# Shaping a minibinder against a DUF4286 family protein

Our target is a DUF4286 family protein from Novosphingobium sp., and the sequence here may be just one domain of it. The site we are looking at combines helical surface, stretches of loop and a little strand, with hydrophobic and charged side chains close together.

The target sequence: MAKYVMVVPTAPTRGQDDDYNAWYDNVHVGEVCSIPGINSCRRFEAAPDSSPNDPPSPYLAIYEIETDDVDSVVAELSRQAGAGEMNMSPALDLEQARMWVYRQR

Our starting binder, 76 residues long and meeting the site with two helices: QEEEPLTEEEKRQVIEQMKRALRAMVRTKREYPSGSGFFEFLFNTAGGLYRRVMRSGGSEEAEEVFRRAREVFESQ

Nothing here is measured: every structure and every effect on binding is a computed prediction. Each mutant is compared with the parent sequence, meaning the best design so far. The residues we change always belong to the binder, and the partners they touch belong to the target.

## 1. Q17M, R20A, G47S

We begin with Q17, which hydrogen-bonds to the target backbone at S89 and L92, and R20, which does so at P90 while resting against D93 and E95. G47 has no regular partner.

Predicted affinity is essentially unchanged, so we keep the parent sequence. M17 lies along target M88, S89 and P90, and A20 meets L94 and E95. Those hydrogen bonds seem dispensable, or perhaps the new packing compensates.

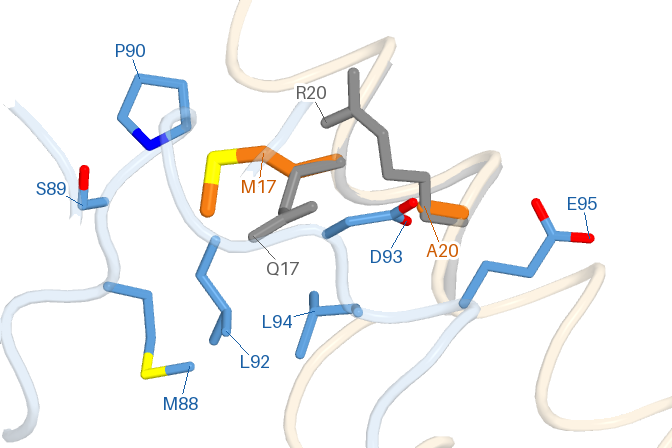
Q17M and R20A beside target M88 to P90 and L92 to E95, with old side chains gray, new ones orange and target residues blue. Throughout, dashed lines are the polar contacts of just the one model drawn; the text follows the consensus of the predictions, so the two can differ.

## 2. Q13Y, E31Y, G48Q

In the parent sequence, Q13 leans on target P90, E31 forms a salt bridge with R98, and G48 grazes A81 and G82.

Computed binding goes down sharply. No reliable arrangement of the complex emerges, so we have no contacts to read. Losing the charge opposite R98 is one possible cause, added bulk another.

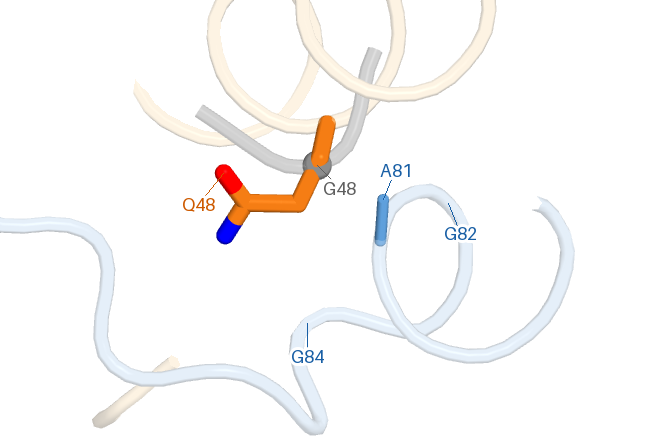
G48Q near target A81, G82 and G84.

## 3. R20Y, F41Y, G48D

Along with R20 and G48, we now change F41, whose ring sits among target L77, S78, A81, M88 and M99.

The result is a large decrease in predicted affinity. Y41 loses both methionines, Y20 loses the bond to P90, and D48 bonds to the G84 backbone. A hydroxyl may suit that hydrophobic patch poorly, though the other changes could share the blame.

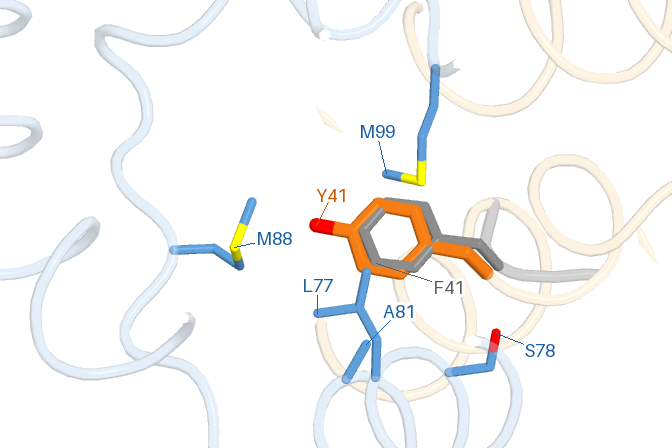
F41Y among target L77, S78, A81, M88 and M99.

## 4. Q17L, A21G, L42A

All three positions lie near target L94. Q17 packs against it besides bonding to the nearby backbone, while A21 and L42 only brush it.

Computed binding goes down. L17 still reaches L94 but makes no hydrogen bonds, and A42 loses touch. Methionine gave up those bonds without evident cost, so I suspect thinner packing, or glycine loosening the first helix.

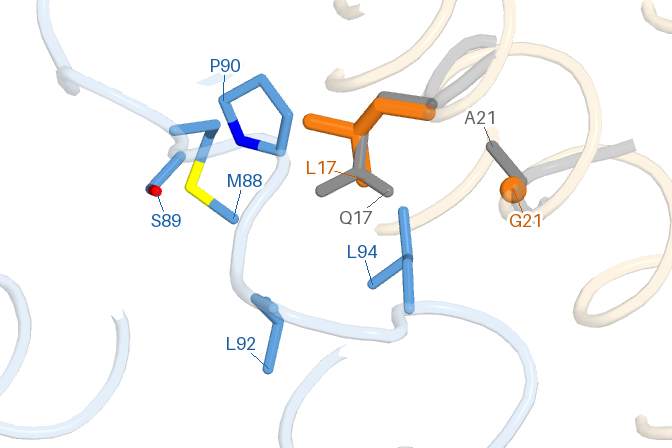
Q17L and A21G near target M88, S89, P90, L92 and L94.

## 5. R20P, E31D, F41M

Here we replace R20, which bonds to target P90, E31, which pairs with R98, and F41, which covers the hydrophobic patch.

Predicted affinity decreases steeply. D31 keeps its charge but not its salt bridge, presumably because it is too short. M41 holds only L77 and S78, and proline probably strains the first helix. Any of these could be responsible.

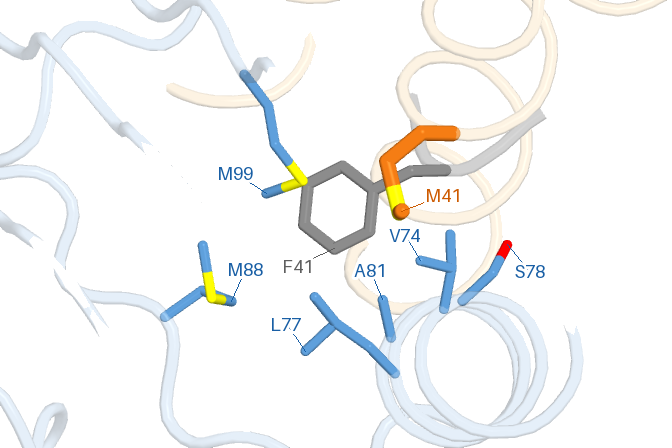
F41M with target V74, L77, S78, A81, M88 and M99.

## 6. R20V, E31S, R51E

This time R20 and E31, the partners of target P90 and R98, change together with R51, which donates a hydrogen bond to the G82 backbone.

Down goes computed binding, and by a long way. V20 rests on L94 and E95, but S31 and E51 find no partners. Glutamate cannot donate the bond that arginine did, and polar anchors on both helices have probably been lost at once.

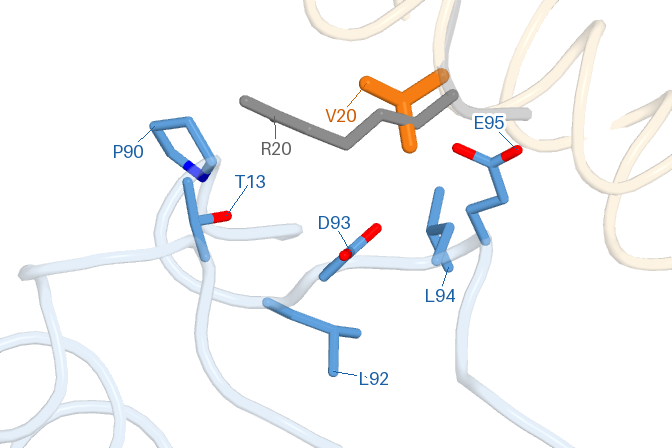
R20V beside target T13, P90 and L92 to E95.

## 7. T7N, G37A, N44A

T7 sits in a loop with no lasting target contact. On the second helix, G37 skims target S78, while N44 packs against it and bonds to its backbone.

Predicted affinity increases, and this mutant becomes the parent sequence. A44 stays against S78 without the hydrogen bond, A37 lightly touches V74 and S78, and binder R20 picks up target T13. Alanine favors helices more than glycine or asparagine does, so a steadier helix is plausible, although no single change can claim the gain.

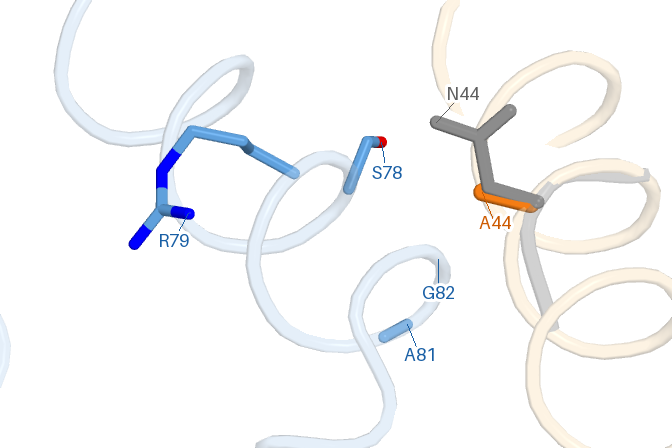
N44A facing target S78, R79, A81 and G82.

## 8. R20A, S34G, M54E

R20 now touches target T13 and D93 to E95, and still bonds to P90. Neither S34 nor M54 has a steady partner.

Computed binding stays about level, and the parent sequence stands. A20 and A24 sit against target E95, and binder Y32 gains a hydrogen bond to W100, while Q17 loses L92 and L94. This looks like an even trade of contacts.

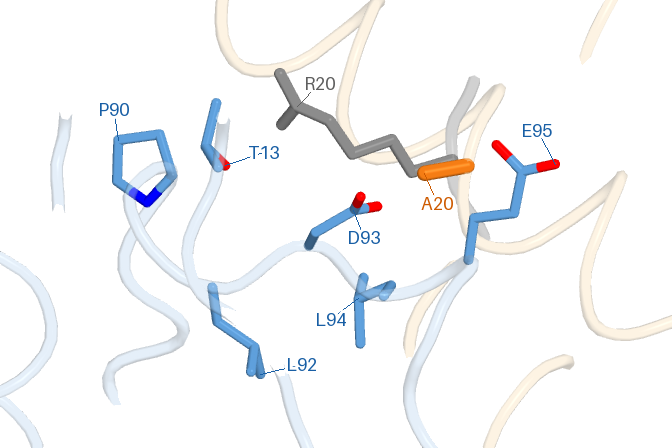
R20A with target T13, P90 and L92 to E95.

## 9. F38L, E40D, G48A

F38 lies across target A97, R98 and M99. E40 just reaches S78, and G48 is loosely next to A81, G82 and G84.

We see predicted affinity decrease greatly. L38 lets go of A97, D40 remains marginal, and A48 settles on G82. Leucine may be a poor stand-in for a broad, flat ring, but it is not tested alone.

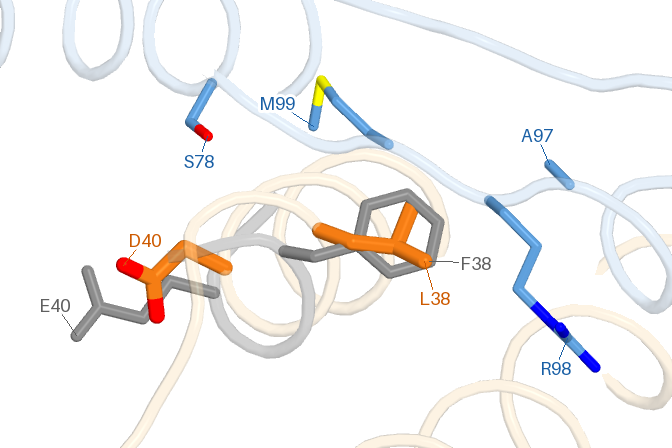
F38L and E40D near target S78, A97, R98 and M99.

## 10. E31D, A37G, F38L

Both E31 and F38 engage target R98, one by charge and one by packing. A37 makes only light contact with V74 and S78.

Computed binding goes down heavily. D31 and G37 lose their partners, L38 scarcely reaches A97 to M99, and binder R27 no longer packs against R98. The likely problem is a weakened grip all around that arginine.

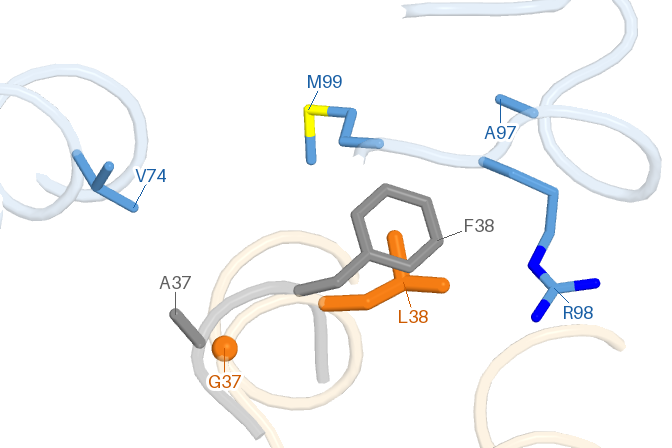
F38L and A37G with target V74, A97, R98 and M99.

## 11. V14F, R20Y, G48N

Three larger or differently shaped residues go in. They replace V14, which grazes target P90, R20, which bonds to it, and G48, which lies near G82 and G84.

A big decrease in predicted affinity follows. F14 finds no partner, Y20 meets L94 and E95, and N48 bonds to the G84 backbone. Binder A44 and T45 lose S78 and M88 respectively, hinting that the second helix sits less snugly.

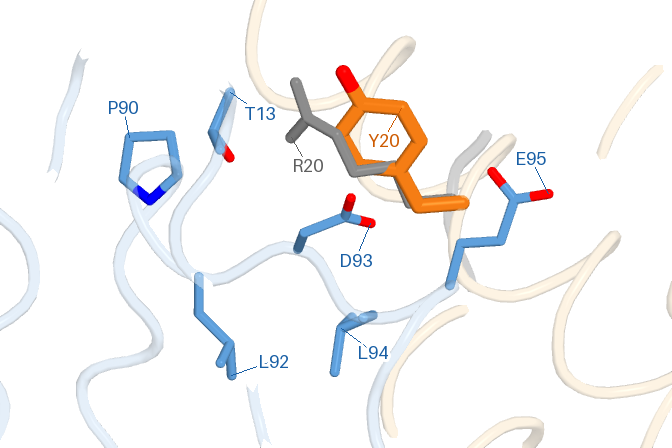
R20Y next to target T13, P90 and L92 to E95.

## 12. Q17E, A24R, F38V

Q17 bonds to the target backbone at S89 and L92, A24 is just within reach of L94 and E95, and F38 covers A97 to M99.

Computed binding goes down drastically, and the binder has no dependable placement. We can only speculate: glutamate may face backbone carbonyls, arginine may crowd the interface, and valine offers much less surface than phenylalanine.

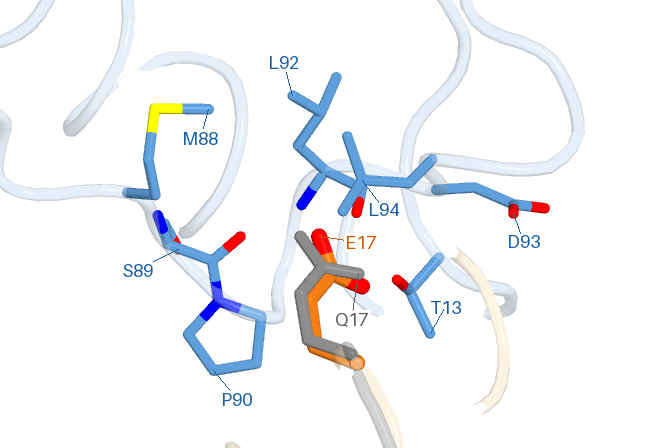
Q17E near target T13, M88 to P90 and L92 to L94.

## 13. Q17I, R20Q, R51K

Each of these residues hydrogen-bonds to target backbone: Q17 at S89 and L92, R20 at P90, and R51 at G82.

Predicted affinity decreases by a wide margin. Yet K51 keeps its bond, Q20 bonds to L92 and L94, and I17 has the same partners methionine had. Binder F41 and T45 lose M88, but they did so harmlessly in mutant 1. The contacts do not explain this one.

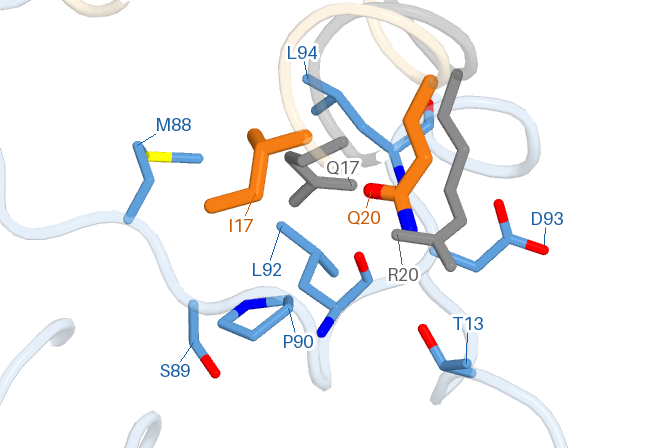
R20Q and Q17I with target T13, M88 to P90 and L92 to L94.

## 14. F38E, L42I, G48Q

On the second helix, F38 rests on target A97 to M99, L42 packs against L94, and G48 is near A81, G82 and G84.

For this mutant, computed binding goes down. E38 forms a salt bridge with R98 and bonds to the M99 backbone, Q48 bonds to the backbone of A81, M86 and M88, and I42 loses L94. The new polar contacts may not repay the lost hydrophobic packing.

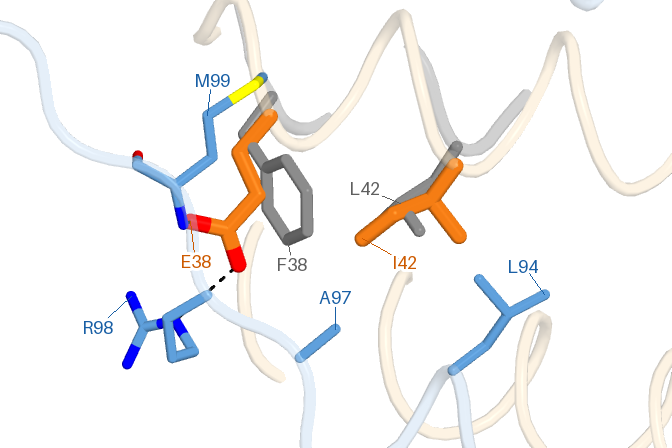
F38E and L42I beside target L94, A97, R98 and M99.

## 15. Q13E, A21F, L49R

Q13 rests against target P90, A21 sits on L94, and L49 brushes M88.

Predicted affinity decreases severely, with no trustworthy model of the complex. Charges beside proline and methionine could be unwelcome, as could a large ring where alanine fitted, but we cannot tell these apart.

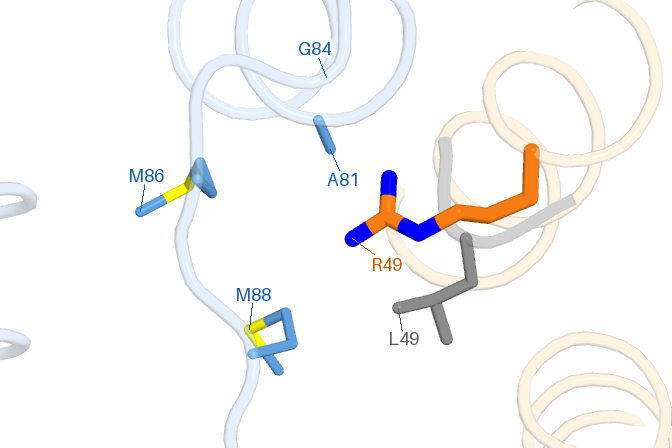
L49R near target A81, G84, M86 and M88.

## 16. R20A, T28E, G48A

R20 bonds to target P90 and touches T13 and D93 to E95. T28 has no regular partner, and G48 skims the region around G82.

Computed binding goes up, giving us a new parent sequence. E28 adds a salt bridge to target R98, A48 rests on G82, A20 meets L94 and E95, and binder Y32 bonds to W100. R20A has appeared in neutral mutants and G48A in a much poorer one, so the salt bridge is an attractive explanation, though it is not isolated.

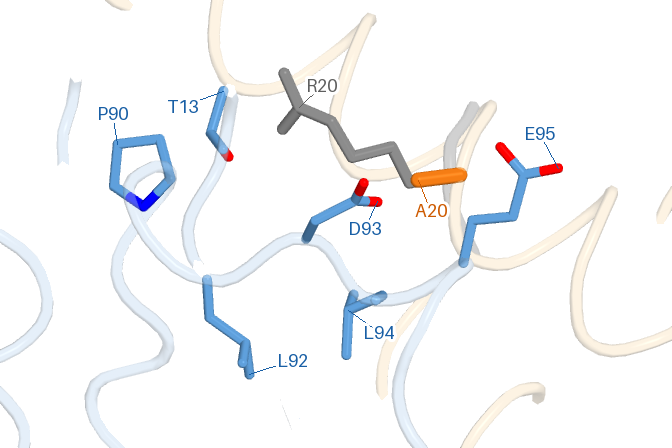
R20A against target T13, P90 and L92 to E95.

## 17. A21V, A24E, R27K

A21 lightly touches target L94, and A24 packs against E95. R27 bonds to the backbone of E95 and A97 and lies along R98, despite their like charges.

There is a very large decrease in predicted affinity, and no convincing complex forms in the model. E24 would put an acid against target E95, valine may crowd L94, and lysine may not reproduce arginine's hydrogen bonds.

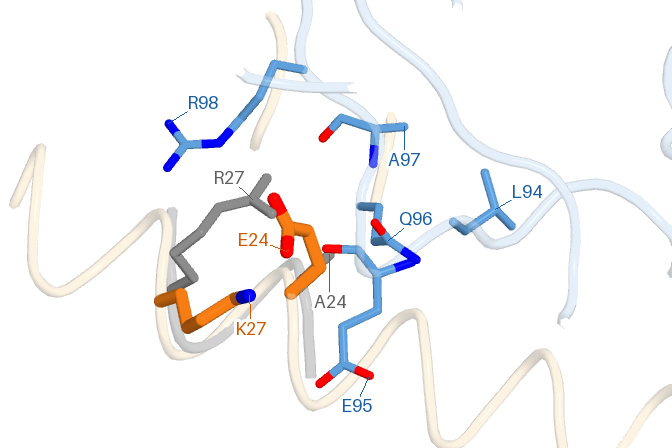
R27K and A24E beside target L94 to R98.

## What this target wants

The best design is mutant 16, which carries T7N, R20A, T28E, G37A, N44A and G48A. Its predicted affinity is higher than that of the starting binder, and its interface is modelled with confidence.

Its sequence: QEEEPLNEEEKRQVIEQMKAALRAMVREKREYPSGSAFFEFLFATAGALYRRVMRSGGSEEAEEVFRRAREVFESQ

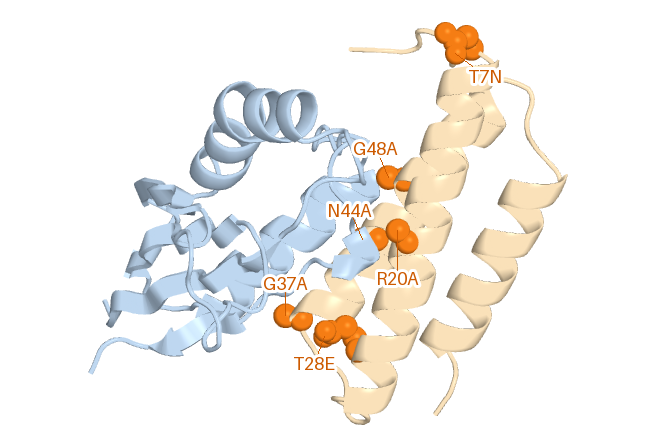
The whole final complex, with the target pale blue, the binder pale orange and side chains that differ from the start as orange spheres.

Because the changes always come in groups, these lessons are inferences. The predictions favor two phenylalanines on the binder's second helix: F38 across target A97 to M99, and F41 against L77, A81 and M88. They also favor glutamates at binder positions 28 and 31, both pairing with target R98. Every mutant that replaces F38, F41 or E31 has lower computed binding, even when the substitute is chemically similar.

Around that core, the best design keeps R23 paired with target E95, while Q17, R27 and R51 bond to target backbone and Y32 bonds to W100. Where the helices approach the target closely, the predictions favor small side chains: alanine at 20, 21 and 24 near L94 and E95, and at 37, 44 and 48 along V74 to G82.

They argue against bulk or charge at 21 and 24, proline or glycine in the first helix, shortening E31, and giving up aromatic packing for extra polar contacts.